User: The target is a bacterial HEPN domain-containing protein, possibly just one domain of it, and the binder is a nanobody. Where do they meet?

Target sequence: MLAKDKDWARGYAKQALSDLDAREILVRGNAEKCHRLHFHQMAAEKMCKAYLTVANGHENVKKIHAYVARNLPIIARQFYSVKNDNNEISRWEISEIKRLSREIEILAPACDHGDLRKDNSEYPWQDGNGKIQTPCEYKFSNINDGSRAITRLIRLIREASEYYSR

Starting nanobody: QVQLQESGGGLVQAGGSLRLSCAASGRTSNIVHMAWFRQTPGKEREFVAAIQLSDGSTLYADSVKGRLTISRGNAKNTVSLQMNVLKPDDTAVYYCAALPLTKDDIQRYWGQGTQVTVSS

The two are predicted to dock like this:
Amino acid sequence: MLAKDKDWARGYAKQALSDLDAREILVRGNAEKCHRLHFHQMAAEKMCKAYLTVANGHENVKKIHAYVARNLPIIARQFYSVKNDNNEISRWEISEIKRLSREIEILAPACDHGDLRKDNSEYPWQDGNGKIQTPCEYKFSNINDGSRAITRLIRLIREASEYYSR
Amino acid sequence: QVQLQESGGGLVQAGGSLRLSCAASGRTSNIVHMAWFRQTPGKEREFVAAIQLSDGSTLYADSVKGRLTISRGNAKNTVSLQMNVLKPDDTAVYYCAALPLTKDDIQRYWGQGTQVTVSS
């Protein structure tokens, strides 16, 4: 690993930890779900960038956003096995993490030919019926904040970020 | 804990092709990513191409896009680099790299390198 890439990976990891701390404050304060999910997404993305910076070098990841769906399941499998000597993550749980990683990735807004990404946590968007959905009023029913899968993802992001911040 | 062996380097004329291979041995179960880097004397190693082992997704340096192709090999924890339309500027030692995730360390593992020389 190049020396500057190590510093970049540490930077992404430290920022991911900071985003998780902000999320904790929002959870304790009963902040709207869009805000809790937004900080979850930002932490996940930065943790994945820390990983990819170690793997590929920072020059190739600094402008890229969409790696959560691809990398969280890989990292979950690896860190779960390493951190819990007697347990591998179950097939059902890794399947749920794969689904949730895709849902977490889409929480980031993206513009595609004039449209914001549906189900994003930051900006209003138009649904298929023409209705304007506003994140602070949106249910985000496909993500259950209190689920064991979400709890495990949060723990994974924190542990991996601690690892990359070393 | 991970040993990497490159093969396939050599001398080739400009415009020609080579195929490099790399095999990982040792504690390979935690390898999530493999890559090729290259180095010319007096410069830092530079990234060439990488592949995620679980899904086959790839990333390339801009200087090699369309000419070099990384792929998973037939054997587990192997990768290859197909190098086409080679230029004298591609002359370098090519290093295979692997990234295992372990609780003890965050470190790329490197092979010994294989020389590629492209003559004009």

Reply: On a mostly helical surface, including target residues Y51 to N60, Q78 to V82 and Y163 to R166. Numbering is sequential along each chain, with no antibody scheme. Every structure and outcome here is a computational prediction, and none is measured.

User: The starting nanobody is our first template. Round 1 makes S29Q in CDR1 and S57Q in CDR2. S29 has no lasting target contact, and S57 grazes target R70. What happens?

Reply: The variant ranks about level, so the template stays. Q57 rests against target R70 while Q29 finds no regular partner. The added contact brings no evident benefit.

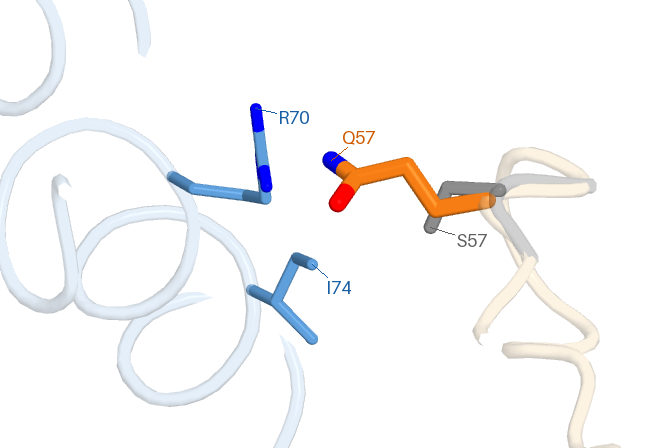
S57Q near target R70 and I74, with the old binder laid onto the new pose; close-ups show old side chains gray, new ones orange and target residues blue. Dashes in these pictures mark polar contacts in a single prediction; only those that persist from model to model count as bonds in the text.

User: Round 2 pairs I31F in CDR1 with L99Y in CDR3. I31 makes no regular contact, while L99 lies against target V54 and A55.

Reply: This scores far below the template and is dropped. The nanobody can't be placed reliably. Tyrosine may be too bulky for that small nonpolar patch, though I31F could also be responsible.

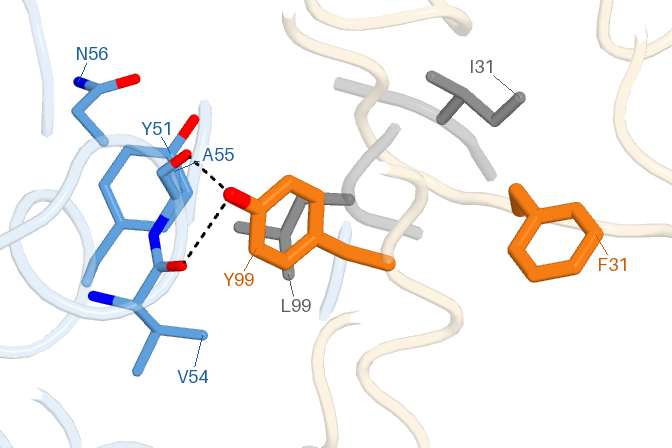
L99Y and I31F, with target Y51, V54, A55 and N56.

User: Round 3 tries H33Q and I106W. In CDR1, H33 touches target A55 and hydrogen-bonds to N56. In CDR3, I106 nestles against target V54, Y163 and Y164.

Reply: The pair ranks far worse, with no dependable pose. Flexible glutamine might lose the hydrogen bond, or tryptophan might crowd the target's tyrosines.

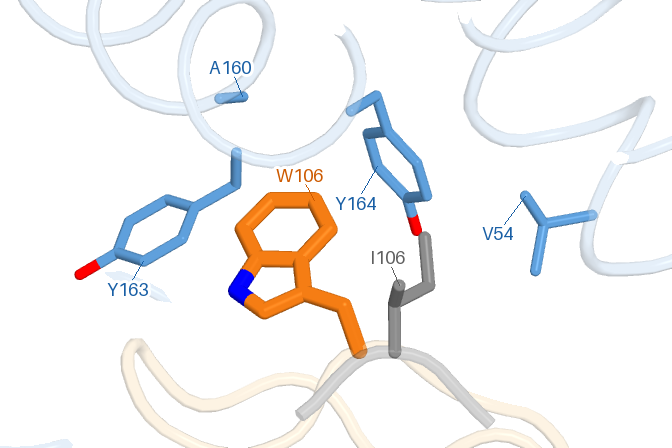
I106W, with target V54, A160, Y163 and Y164.

User: Round 4 is L101E alone, replacing a CDR3 leucine that contacts target Q78 and F79.

Reply: It is computed to be strongly unfavorable, and the docking becomes uncertain. Putting a charge beside the target's phenylalanine probably sacrifices hydrophobic contact and costs the glutamate its surrounding water.

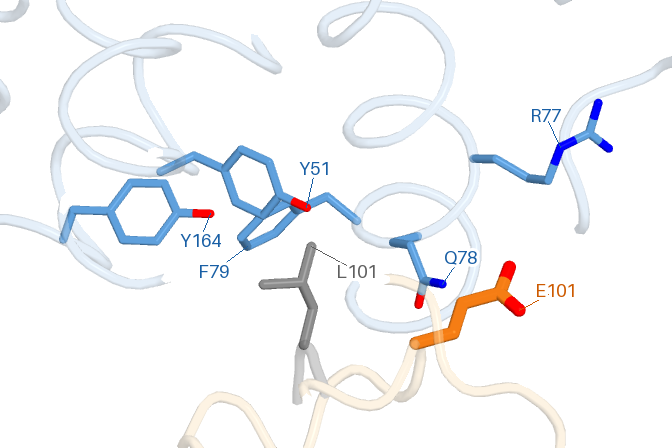
L101E laid onto the earlier design's pose, with target Y51, R77, Q78, F79 and Y164.

User: What about A50L and D55Y in round 5? Both are in CDR2, where A50 brushes target N56 and D55 brushes target R70.

Reply: Together they rank far worse, leaving no trustworthy placement. Both add bulk, and a light contact need not mean spare room, but the cause is unresolved.

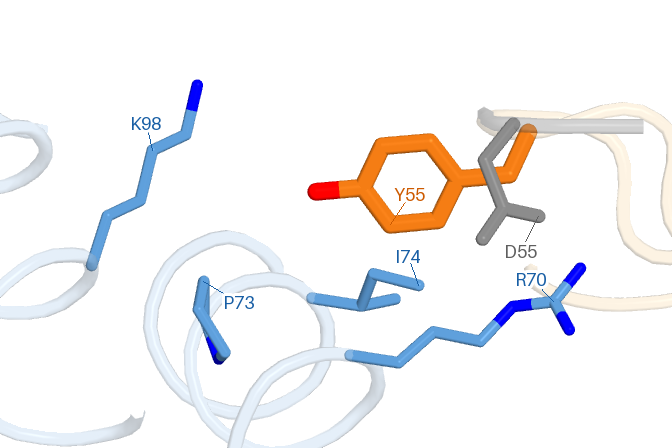
D55Y, with target R70, P73, I74 and K98.

User: Round 6 combines I106F and R108Y in CDR3. I106 meets target V54, Y163 and Y164. R108 touches target M1 and hydrogen-bonds to the backbone of V54 and A55.

Reply: The result falls far below the template, and its pose is unreliable. Two aromatic rings may be hard to fit around target V54, though neither can be blamed individually.

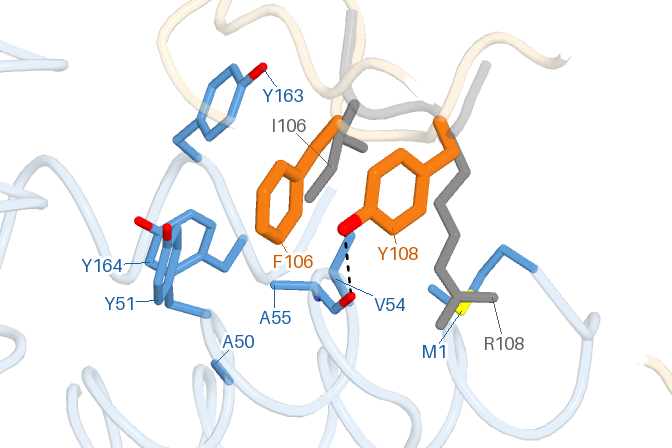
I106F and R108Y, with target M1, Y51, V54, A55, Y163 and Y164.

User: Round 7 makes L59I and I106E. L59, in CDR2, leans on target N56, and I106 occupies the valine and tyrosine patch.

Reply: These changes are computed to be very unfavorable, with no clear docking. A carboxylate seems poorly suited to that largely nonpolar patch, although L59I may contribute.

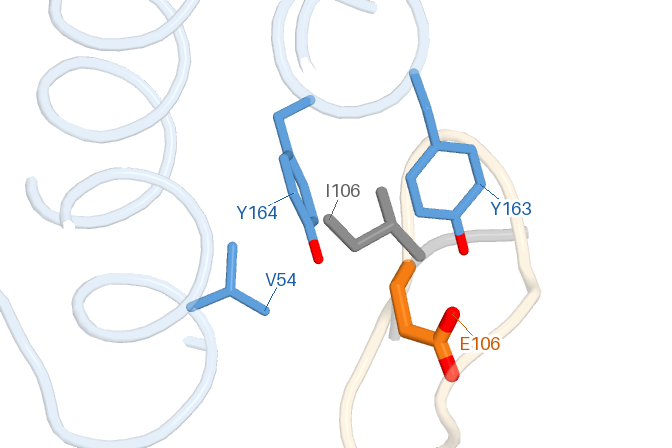
I106E laid onto the earlier design's pose, with target V54, Y163 and Y164.

User: Round 8 is L99I, at the leucine touching target V54 and A55.

Reply: It ranks worse, and the placement is uncertain. Isoleucine matches leucine in size but branches nearer the backbone, so shape probably matters here.

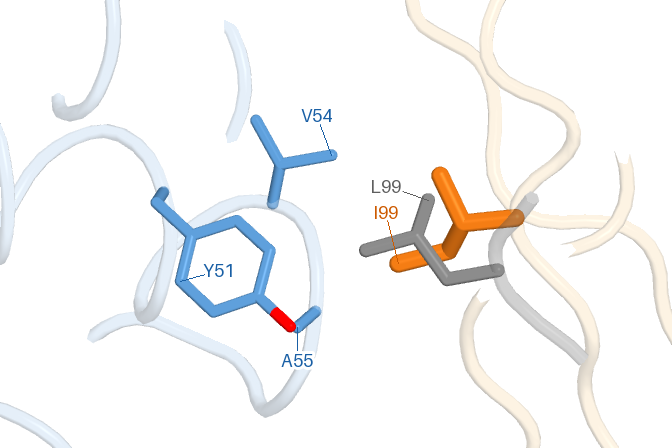
L99I, with target Y51, V54 and A55.

User: Round 9 joins H33T to D104R. H33 contacts target A55 and bonds to N56, while D104, in CDR3, only skims target R166.

Reply: The variant scores far below the template and has no convincing pose. Threonine may not reproduce histidine's hydrogen bond, and the charge reversal could matter too.

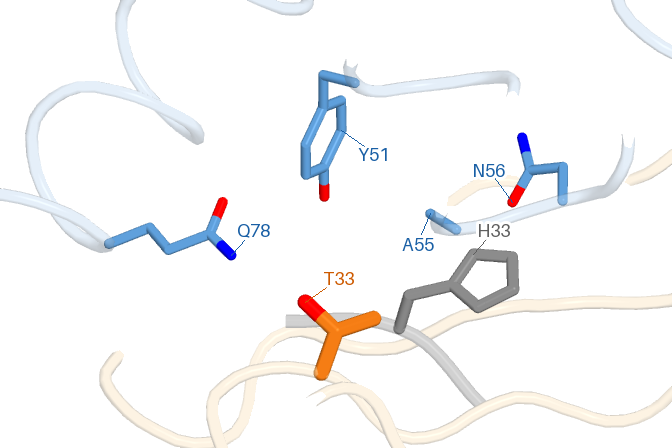
H33T, with target Y51, A55, N56 and Q78.

User: Round 10 tries D105Y. This CDR3 aspartate has a backbone hydrogen bond with target Y163.

Reply: That ranks worse, without a reliable pose. A backbone bond depends on the loop's shape, which a large ring might disturb.

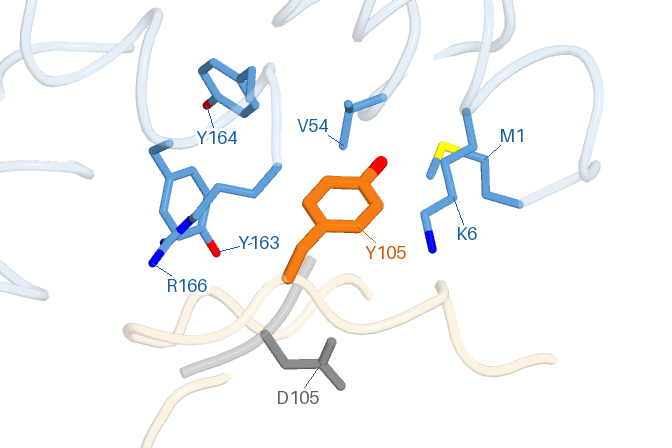
D105Y, with target K6, V54, Y163, Y164 and R166.

User: Round 11 makes D105S and I106P, changing both that aspartate and the isoleucine against target V54, Y163 and Y164.

Reply: This ranks far better and becomes the template. P106 keeps isoleucine's partners, while S105 trades the Y163 bond for contact with target R166. Binder Q52 gains a hydrogen bond to target Q78, and binder P100 a backbone bond with target Y163, though binder K103 leaves target V82. A small serine and a rigid proline may shape the loop to fit, but their contributions can't be separated.

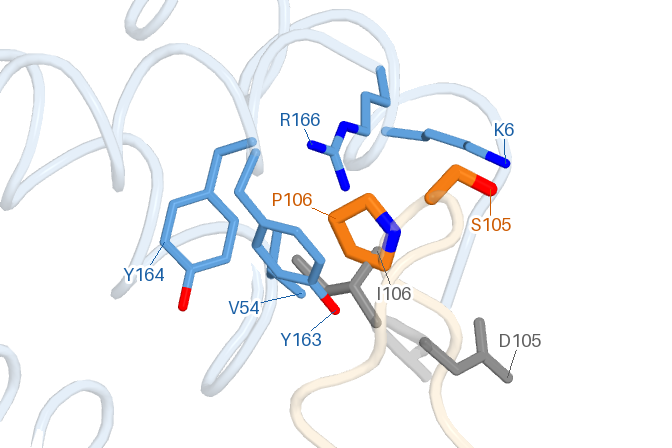
I106P and D105S, with target K6, V54, Y163, Y164 and R166.

User: Round 12 is S54I in CDR2, where the serine hardly reaches target R77.

Reply: It scores above the template and is carried forward. Binder I54 settles against target I74 and R77, although binder P100 loses its backbone bond. The larger nonpolar side chain probably helps by covering the target's isoleucine and the carbon stretch of its arginine.

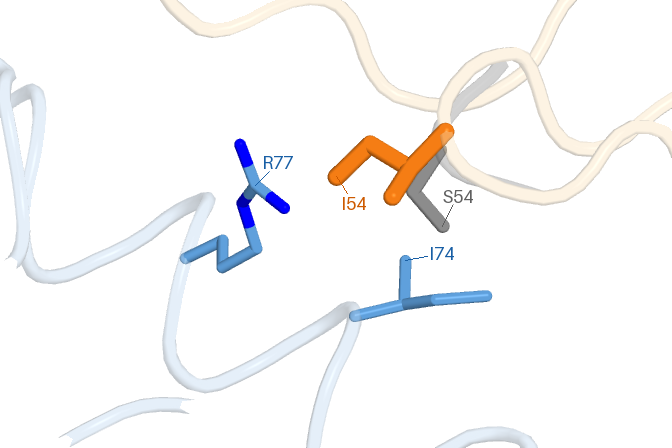
S54I, with target I74 and R77 and the old binder laid onto the new pose.

User: Round 13 tests D104R by itself. D104 now has a backbone hydrogen bond with target R166.

Reply: The change is computed to be strongly unfavorable and is discarded. The backbone bond survives and binder I54 adds target Q78, but binder R108 loses a salt bridge with target D5. That loss may contribute, though the contacts don't clearly explain so large a drop.

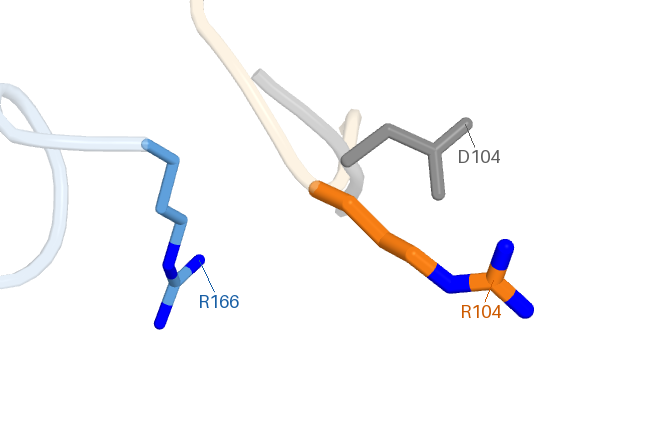
D104R, with target R166.

User: Round 14 pairs S29L with H33N. S29 now grazes target S81, and H33 still touches target A55 and bonds to N56.

Reply: The pair ranks better, giving a new template. N33 retains both contacts and adds a hydrogen bond to target Y51, while L29 has no persistent partner. Binder F37 gains contact with target N56 as binder L59 loses it. Asparagine's short amide may reach both polar partners in a way glutamine and threonine can't, but none of these changes is tested alone.

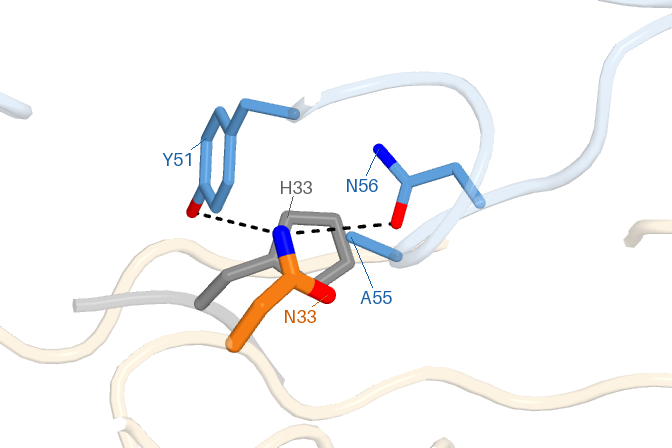
H33N, with target Y51, A55 and N56.

User: Round 15 applies L99I to this template, where L99 touches target Y51, V54 and A55.

Reply: Again it ranks worse. I99 keeps target V54 and A55 but misses Y51, and binder N33 loses its bond to target N56. New contacts from binder L59, P106 and R108 don't compensate. Leucine's branching seems to fit this spot better.

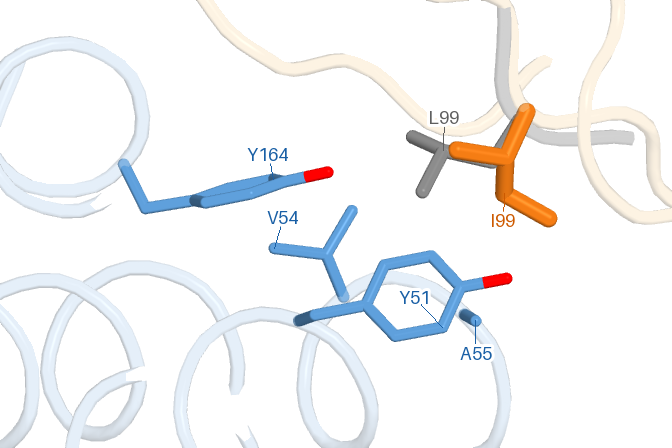
L99I, with target Y51, V54, A55 and Y164.

User: Round 16 revisits D104R, with D104 still making its backbone bond with target R166.

Reply: It scores about the same as the template, which is retained. The backbone bond persists, and this time no salt bridge is lost. The effect evidently depends on the rest of the binder, so simple repulsion from target R166 can't account for round 13.

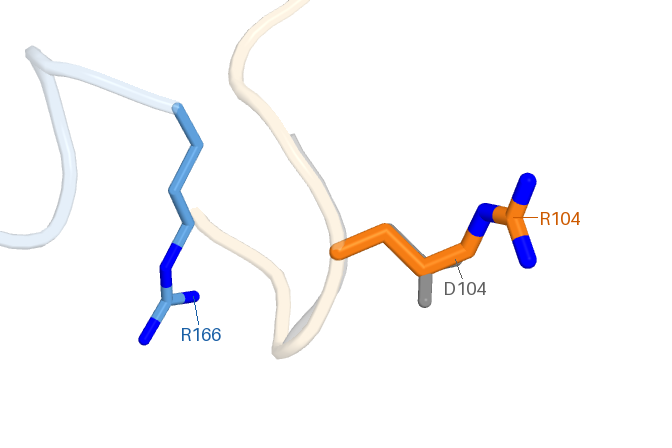
D104R, with target R166.

User: Round 17 makes D104E and P106L. D104 has that backbone bond. P106 lies against target Y163 and Y164 and has a backbone bond with target K6.

Reply: The combination ranks far worse. E104 makes no lasting contact, and L106 touches target V54 and both tyrosines but lacks the K6 bond. Binder S105 swaps target R166 for a backbone bond with Y163. Binder N33 loses its bond to target N56, and binder L99 leaves target Y51. Removing proline may let the loop shift, though D104E could share the blame.

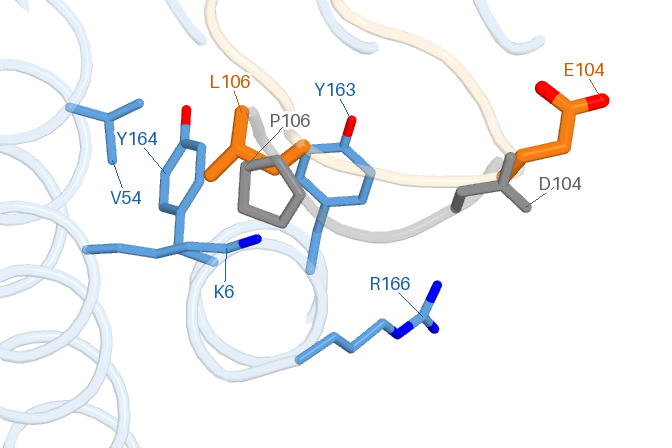
P106L and D104E, with target K6, V54, Y163, Y164 and R166.

User: Round 18 tries A35L and R108Y. A35, in CDR1, brushes target N56. R108 forms a salt bridge with target D5 and bonds to the backbone of V54 and A55.

Reply: This scores below the template and is not kept. Y108 preserves those backbone bonds and touches target M1 and V54, but can't form the salt bridge. L35 only grazes target A55. Binder F37 and F47 leave target N56, and binder Q52 no longer rests on target Y51, despite gains at binder I54 and L59. The lost charge pair or crowding by leucine could be responsible.

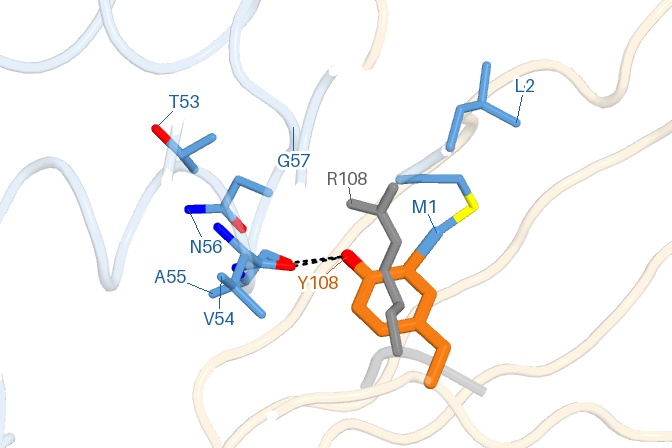
R108Y, with target M1, L2, V54, A55 and N56.

User: Which design comes out best overall?

Reply: The template from round 14, carrying S29L, H33N, S54I, D105S and I106P. It ranks far better than the start, and its interface is predicted with confidence.

Final nanobody: QVQLQESGGGLVQAGGSLRLSCAASGRTLNIVNMAWFRQTPGKEREFVAAIQLIDGSTLYADSVKGRLTISRGNAKNTVSLQMNVLKPDDTAVYYCAALPLTKDSPQRYWGQGTQVTVSS

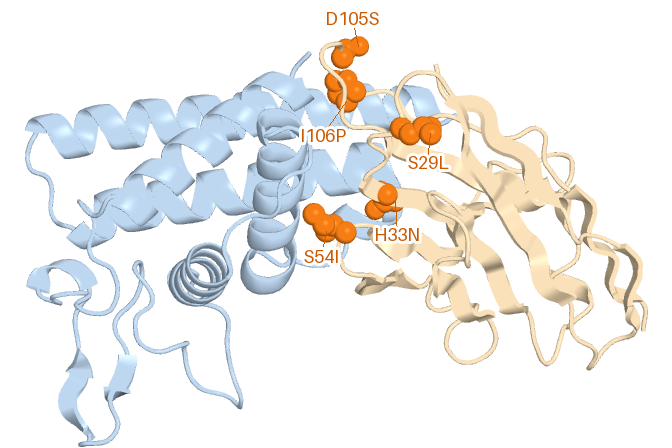
The whole final complex, with the target pale blue, the binder pale orange and side chains that differ from the start as orange spheres.

User: So what does this target want from a binder?

Reply: The predictions favor closely fitting nonpolar side chains in CDR3: leucine at 99 against target Y51, V54 and A55, and leucine at 101 against target Q78, F79, V82 and Y163. They favor serine and proline together at 105 and 106, in a loop making backbone bonds with target K6, Y163 and R166. In CDR2, isoleucine at 54 covers target I74 and R77.

Polar contacts complete the modelled interface. Binder N33 bonds to target Y51 and N56, binder Q52 to target Y51 and N71, and binder R108 pairs with target D5. Framework residues F37 and F47 flank target N56.

The predictions argue against glutamate at binder position 101, isoleucine at 99 and tyrosine at 105, while arginine at 104 is neutral at best. Aromatics at 99, 106 or 108 and glutamate at 106 also look risky, though that evidence comes only from paired changes.